The target is a reverse transcriptase RNase H-like domain-containing protein. All structures and binding effects here are predicted by computation, and none is measured.

Target sequence: MARPQTKKDVRTFLGITGYYRRFVQDYASIAEPLTELTRKKLPERVIWSEKAELAFQKLKTALTTAPLMKNPNFNQTFILQTDASGVGVGAILSQGEENLDEGPVAYFSKKLLPREQAYSTVEKECLAIILAIKHFSAYLIGRSFIIQTDHRALQWLHKFKEKNARLTRWSLILQPYNFTIQHRKGVANANADALSRLERKSTSCQRGREEM

Starting minibinder, 94 residues: MARIIGRVPLRREDADPEAFAERARALYDRTLEEVPGFSEEEKAEVRELFDRYLSIVLRDFRRRRFGGVNLTAYIDEDGTFVAHFFAEPPERRR

This is the structural model for those sequences.
């Protein structure tokens, strides 16, 4: 990441690094000199101090081993593929444009908790989407992205969200995100019709509550 | 605090994908043993899931779909085990 030159650049850096602060001991104290640069009364072009430089380098060093995208390209659309098994979930995050060579960015796998392993197949597929979105939230929130799945788990979730508190919570967790669903078997004419309905629903998509 | 158990890189300039895979499996196994409450059968199942993703990562590396990758394995604040590969973009001047 390049040195921030504006308050906006500093806020962007702090937003990304702050999402990963669970990997940085004493994050707030380390970040304080950068946070101070964004105060309302200060100029938009930051006055970069020695304290700011030390904080910037400390955060970059502390996050060297964190699961952090080092050079995010927010000008390319993110694509999220998810999968579930009996005991685990996985996801692949990619960037690219449609019909072009998409570049993989990240692969995520997580062992399910014992209570999660007892969920039905469709519930585990919903959970894979939920966990993947939360895992990649720093890159997905506030942007349109595509979810590719071989199962209509989100349609099922929306249909049955009021069956219990867990499904309602999952539905609410999804609400802040703006995404389009593509079915795993592609974009055939029948899938294009289903995707069209999901795009309208995705724009006003019901948000999921957090299960955890 | 999330606790990072380990990290294994695969870089194009000194690539040894088989050594990477061996170290990745070892890191995954080490991390998995730190999480209680799973039978050996359940552990075998999650290892199979991990191996599937590792195979995809290696395929994508051989196809030059990224320049390098880092595996990070950690235990999150709620005690759950996470394995994560972060890919670096392919080099433009290669």
């Amino acid at each position: 990441m390049a040195r921030p030159q504006t308050k906006k650049d500093v806020r962007t850096f702090l937003g990304i690094t702050g999402y990963y602060r669970r990997f940085v001991q004493d994050y707030a104290s380390i970040a304080e000199p950068l946070t101070e640069l964004t105060r309302k009364k200060l100029p938009e072009r930051v006055i970069w101090s020695e304290k700011a430089e030390l904080a910037f380098q400390k955060l970059k060093t502390a996050l060297t081993t964190a699961p952090l995208m080092k050079n995010p390209n927010f000008n390319q659309t993110f694509i999220l593929q998810t999968d579930a098994s009996g005991v685990g979930v996985g996801a692949i995050l990619s960037q690219g444009e449609e019909n072009l060579d998409e570049g993989p960015v990240a692969y995520f796998s997580k062992k399910l908790l014992p209570r999660e392993q007892a969920y039905s197949t469709v519930e585990k597929e919903c959970l894979a989407i939920i966990l993947a979105i939360k895992h990649f939230s720093a890159y997905l929130i506030g942007r349109s992205f595509i979810i590719q799945t071989d199962h209509r788990a989100l349609q099922w979730l929306h249909k049955f969200k009021e069956k219990n508190a867990r499904l309602t919570r999952w539905s609410l967790i999804l609400q802040p995100y703006n995404f389009t669903i593509q079915h795993r078997k592609g974009v055939a004419n029948a899938n294009a019709d289903a995707l069209s309905r999901l795009e309208r629903k995705s724009t006003s998509c019901q948000r999921g509550r957090e299960e955890m | 605090m999330a606790r990072i158990i380990g990290r294994v890189p695969l870089r194009r300039e000194d690539a040894d994908p088989e050594a990477f895979a061996e170290r990745a499996r070892a890191l995954y196994d080490r991390t998995l043993e730190e999480v209680p409450g799973f039978s050996e059968e359940e552990k075998a199942e999650v290892r199979e899931l991990f191996d599937r993703y590792l195979s995809i990562v290696l395929r994508d590396f051989r196809r030059r779909r990224f320049g390098g990758v880092n595996l990070t394995a950690y235990i999150d604040e709620d005690g759950t085990f996470v394995a994560h590969f972060f890919a670096e973009p392919p080099e433009r001047r290669r």

The binder's third strand pairs with a target strand, its Ala83, Phe85 and Ala87 making backbone hydrogen bonds to target Ser109, Tyr107 and Val105. The binder's second helix lies across target Val87 to Ile92 and Tyr107, while its N-terminus rests against target Arg22 to Gln25.

## Trial 1: Position 85

Problem: Is predicted binding lower or higher after mutating binder phenylalanine 85 to lysine?

Solution: Much lower. Phe85, in the third strand, shares a backbone hydrogen bond with target Tyr107 and packs against it. The variant has no reliable pose, perhaps because a flexible, charged side chain substitutes poorly for an aromatic ring.

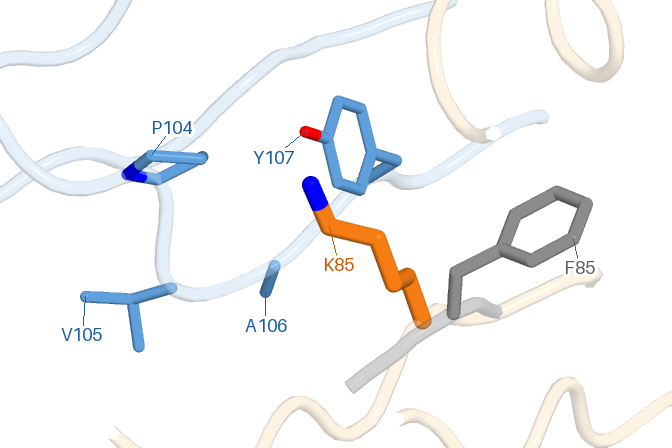
Phenylalanine 85 (gray) to lysine (orange), overlaid on the earlier pose, with target Pro104 to Tyr107 in blue. Dashes in these pictures mark polar contacts in a single prediction; the text goes by what most predictions agree on, which may be fewer bonds.

## Trial 2: Positions 80 and 86

Problem: With threonine 80 to isoleucine and phenylalanine 86 to tyrosine, does the binder hold on more tightly?

Solution: Seemingly not; its modelled grip loosens greatly. In the third strand, Thr80 touches target Lys110 and Leu113, and Phe86 nestles among target Pro67, Leu68, Met69, Ala106 and Tyr139. No convincing complex emerges. A hydroxyl may suit that greasy patch badly, but either mutation could be responsible.

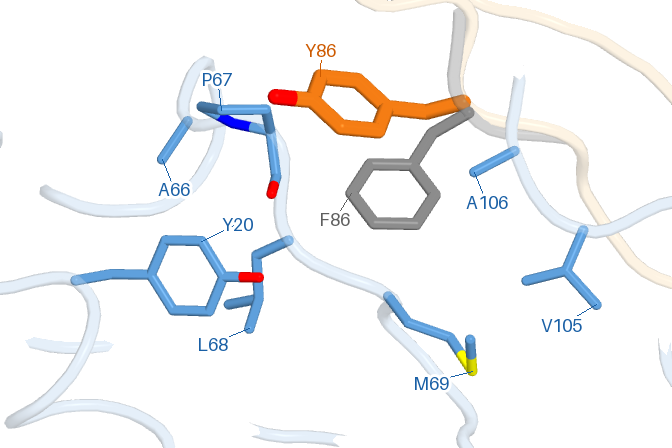
Phenylalanine 86 to tyrosine, overlaid on the earlier pose near target Pro67, Leu68, Met69 and Ala106.

## Trial 3: Positions 76 and 77

Problem: How is binding affected by changing binder aspartate 76 to glutamate and glutamate 77 to proline?

Solution: Very negatively, the prediction says. Asp76, in the second strand, forms a salt bridge with target Arg22, which Glu77 touches from the following loop. The variant's placement is uncertain. A longer acid or a stiffer loop might each disturb this corner.

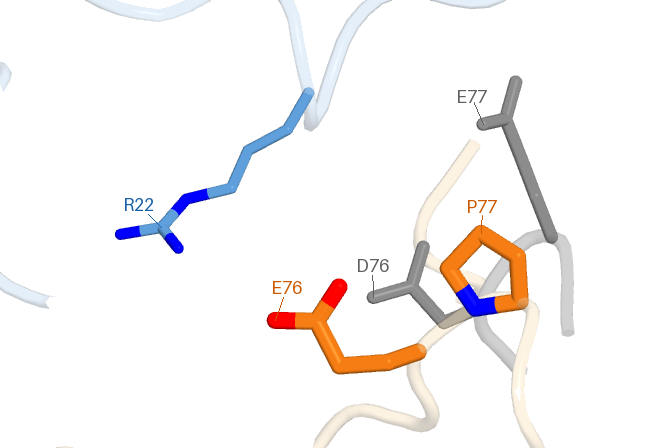
Aspartate 76 to glutamate and glutamate 77 to proline, beside target Arg22.

## Trial 4: Position 76

Problem: Does binder aspartate 76 to glutamine, alone, weaken or strengthen binding?

Solution: It sharply weakens predicted binding, leaving no dependable pose. Glutamine is longer and neutral, so it cannot form the salt bridge with target Arg22. Aspartate's charge, its short reach or both may matter.

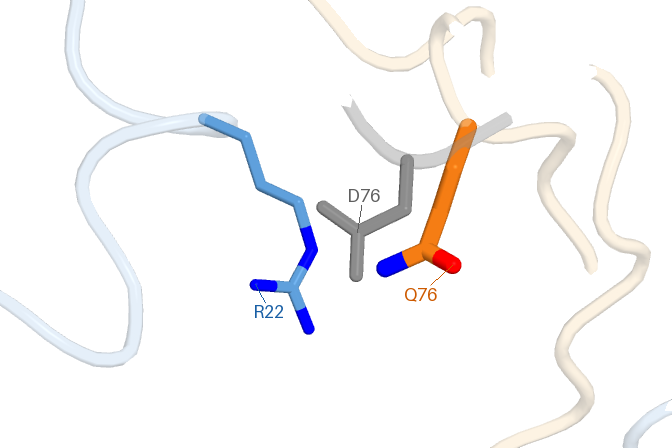
Aspartate 76 to glutamine, beside target Arg22.

## Trial 5: Position 81

Problem: If a binder with phenylalanine 81 to proline were built, would it beat the running best, still the starting design?

Solution: Most likely yes, by a wide predicted margin. Phe81, in the third strand, only grazes target Ser109 to Lys111. Proline packs against Lys111 and makes a backbone hydrogen bond with it, extending the strand pairing. Its ring plausibly holds the backbone so that its carbonyl can accept that bond.

Binder Leu49 and Tyr53 also gain contact with target Ser109, and binder Phe86 with target Lys70. Some contacts go, including binder Asp76's bridge to target Arg22, which therefore seems dispensable here. This variant becomes the running best.

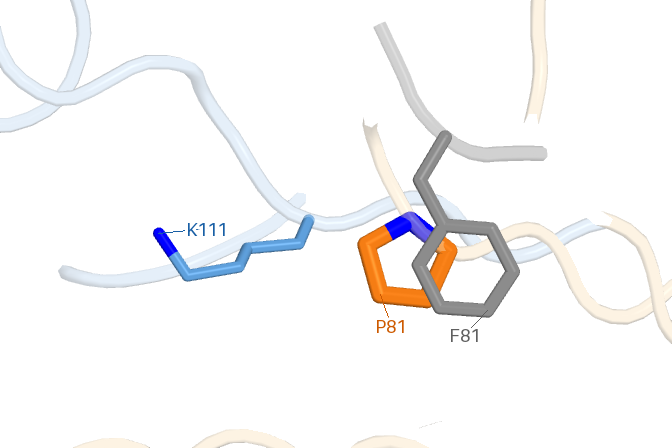
Phenylalanine 81 to proline, beside target Lys111.

## Trial 6: Position 63

Problem: Is the binder likely to gain or lose affinity with arginine 63 to valine?

Solution: It is predicted to lose affinity. Neither residue makes steady contact with the target, so the contacts do not explain this. Valine's branched side chain may be less comfortable in the second helix.

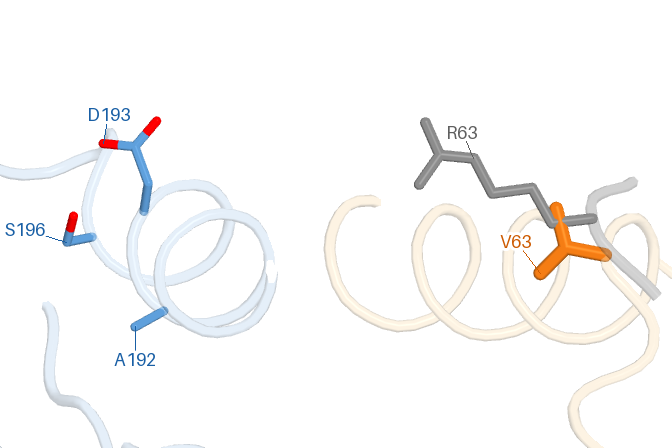
Arginine 63 to valine, with target Ala192, Asp193 and Ser196.

## Trial 7: Positions 7 and 60

Problem: Is binding lower or higher after changing binder arginine 7 to tyrosine and aspartate 60 to serine?

Solution: Far lower, as computed. Arg7, in the first strand, hydrogen-bonds to the backbone of target Thr65, and Asp60, in the second helix, to target Tyr107. The variant cannot be placed with confidence. Serine may be too short to reach, though the two mutations' effects cannot be separated.

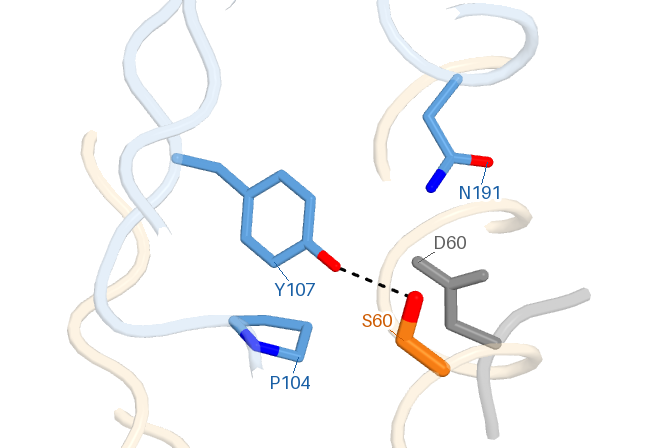
Aspartate 60 to serine, with target Pro104, Tyr107 and Asn191.

## Trial 8: Positions 57 and 81

Problem: Does a binder carrying valine 57 to phenylalanine and proline 81 to glutamine grip the target more tightly?

Solution: Apparently not; its predicted grip is far looser, with no settled pose. Val57, in the second helix, lies against target Tyr107, where a large ring may not fit. Glutamine gives up proline's rigidity beside target Lys111. Either could account for the loss.

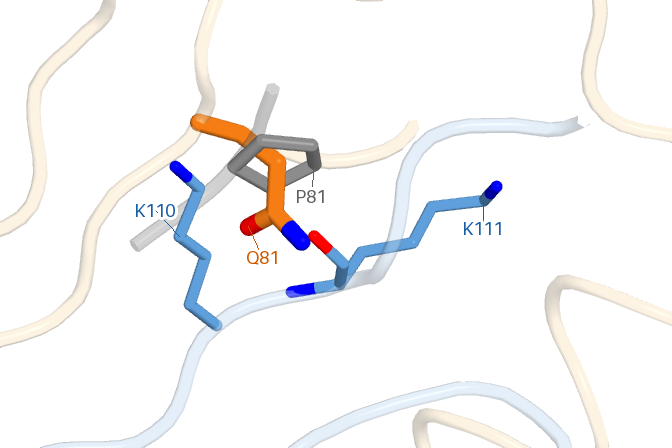
Proline 81 to glutamine, overlaid on the earlier pose near target Lys110 and Lys111.

## Trial 9: Position 38

Problem: How does binder phenylalanine 38 to leucine affect predicted binding?

Solution: Positively. This loop residue rests on target Lys111 before and after, so the contacts offer no clear reason. The smaller leucine may fit the lysine's hydrocarbon stem more easily. Leu38 joins Pro81 in the running best.

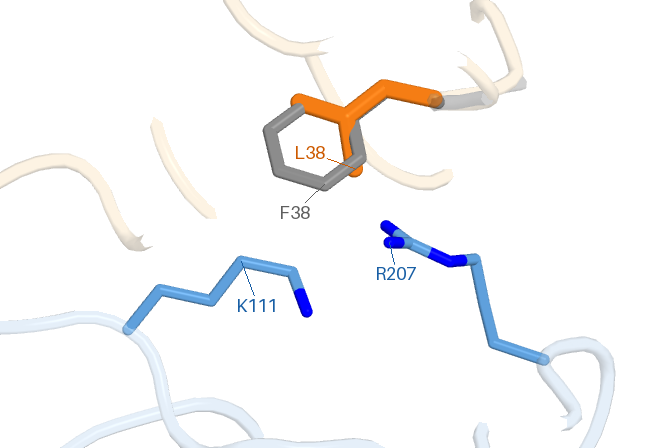
Phenylalanine 38 to leucine, with the earlier binder overlaid on the new pose, near target Lys111 and Arg207.

## Trial 10: Positions 45 and 52

Problem: Do glutamate 45 to phenylalanine and arginine 52 to leucine, in the binder's second helix, weaken or strengthen binding?

Solution: They weaken modelled binding greatly. Position 45 still touches target Val87, and Leu52 meets target Ala194 and Leu195, whereas Arg52 has no steady partner in the running best. Yet binder Pro81 loses its hydrogen bond to target Lys111, and binder Phe86 leaves target Lys70. The new hydrophobic contact may come at the strand pairing's expense, though neither mutation is tested alone.

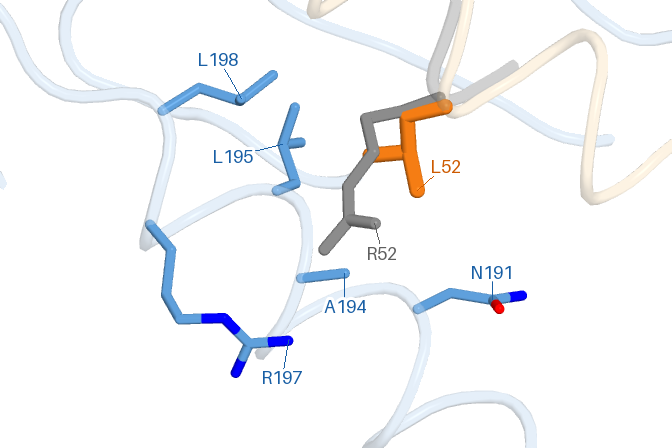
Arginine 52 to leucine, near target Asn191, Ala194, Leu195 and Leu198.

## Trial 11: Positions 2 and 83

Problem: Would a binder built with alanine 2 to glutamate and alanine 83 to asparagine beat the running best?

Solution: Probably not; it is predicted to fall far short. Near the N-terminus, Glu2 trades packing against target Arg22 and Phe23 for a salt bridge with Arg22. Asn83 keeps the third strand's backbone bond to target Ser109. However, the binder shifts, its Asp78 losing a salt bridge to target Lys110 and its Phe86 parting from target Met69 and Lys70. Either larger side chain might force that move.

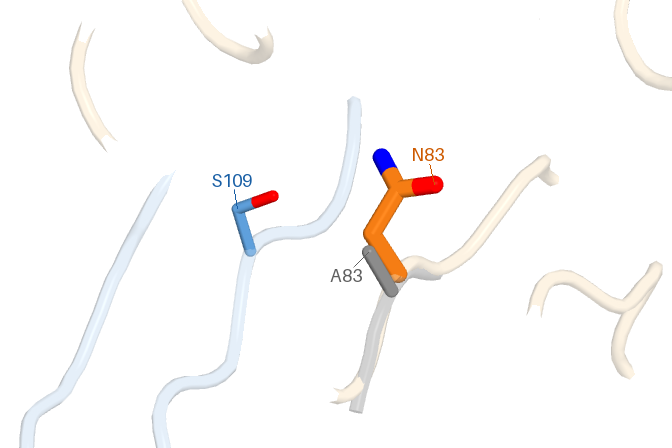
Alanine 83 to asparagine, beside target Ser109.

## Trial 12: Position 82

Problem: Should we expect binder valine 82 to histidine to gain or lose affinity?

Solution: We should expect a large loss. Val82, in the paired strand, sits against target Phe108 and Lys110, and the variant finds no trustworthy pose. Valine is compact, nonpolar and at home in strands, so histidine's bulkier, polar ring probably fits poorly.

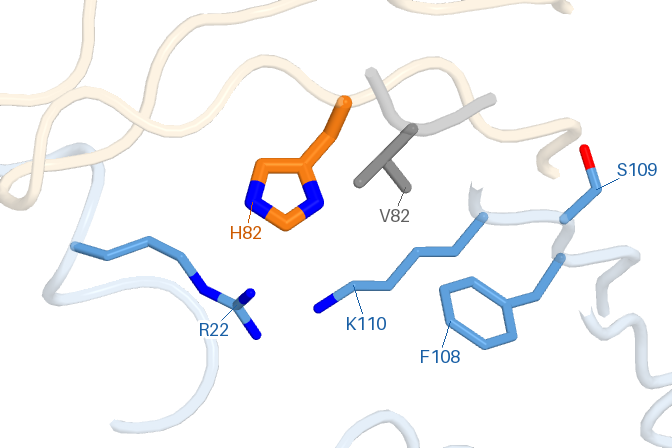
Valine 82 to histidine, overlaid on the earlier pose near target Arg22 and Phe108 to Lys110.

## Trial 13: Positions 7 and 86

Problem: Is computed binding lower or higher after changing binder arginine 7 to valine and phenylalanine 86 to leucine?

Solution: Higher. In the first strand, Val7 packs against target Thr65, replacing arginine's hydrogen bond there and its contact with target Ala66. In the third, Leu86 keeps target Leu68 and Lys70 but lets go of Met69. Smaller nonpolar side chains may seat more easily along this target loop, though neither mutation earns the credit alone. Both enter the running best.

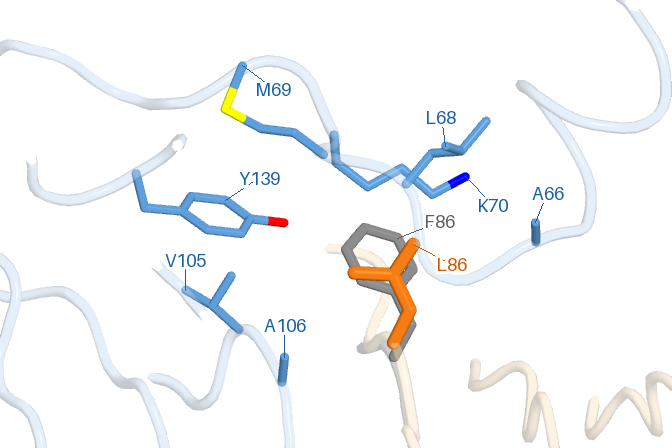
Phenylalanine 86 to leucine, near target Leu68, Met69, Lys70 and Tyr139.

## Trial 14: Position 72

Problem: Does the binder hold on more tightly with threonine 72 to isoleucine?

Solution: Seemingly not; its predicted grip stays similar. This second-strand position exchanges target Pro67 for neighbouring Leu68, apparently an even trade between nonpolar contacts. The running best keeps threonine.

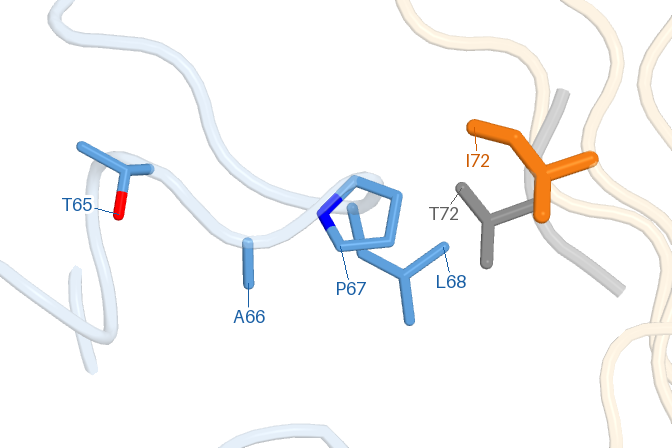
Threonine 72 to isoleucine, beside target Thr65 to Leu68.

## Trial 15: Position 60

Problem: How is binding affected by binder aspartate 60 to glutamate?

Solution: Negatively, in the prediction. From the second helix, Asp60 hydrogen-bonds to target Tyr107, which Glu60 merely brushes. The charge is unchanged, suggesting that the extra carbon puts the acid out of position.

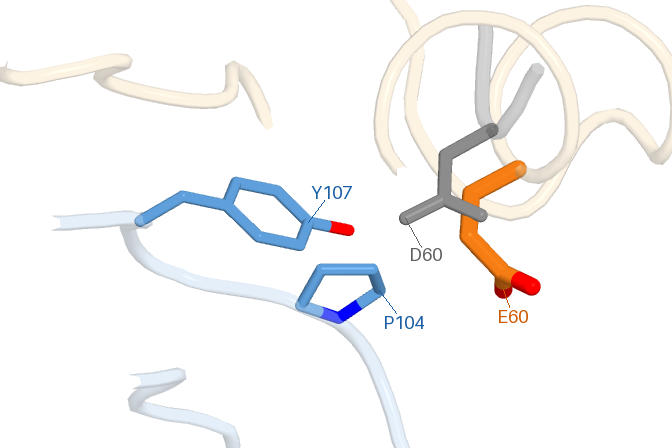
Aspartate 60 to glutamate, with target Pro104 and Tyr107.

## The best design and what the target wants

The best design comes from trial 13 and is predicted to bind far better than the start. It carries arginine 7 to valine, phenylalanine 38 to leucine, phenylalanine 81 to proline and phenylalanine 86 to leucine.

Final sequence: MARIIGVVPLRREDADPEAFAERARALYDRTLEEVPGLSEEEKAEVRELFDRYLSIVLRDFRRRRFGGVNLTAYIDEDGTPVAHFLAEPPERRR

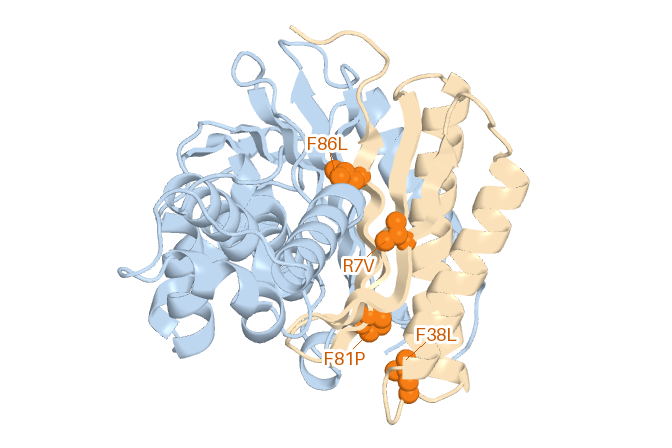
The final complex, with the target pale blue, the binder pale orange and side chains that differ from the start as orange spheres.

The predictions favor a binder strand paired along target Val105 to Lys111, with proline at binder position 81, compact valine at 82 and phenylalanine at 85 against target Tyr107. Around it, they favor binder Leu38 against target Lys111 and, taken together, binder Val7 and Leu86 along target Thr65 to Lys70. The binder's Leu49, Tyr53, Ile56 and Val57 supply helix packing in both the starting and final designs.

Among the binder's polar residues, the predictions prefer short aspartates at 60, for target Tyr107, and at 76, which ends up paired with target Lys110. They also prefer arginine to valine at 63, while 72 accepts threonine or isoleucine. They disfavor lysine at 85 and histidine at 82 and, tested only as pairs, larger polar residues at 2 and 83 or hydrophobic ones at 45 and 52.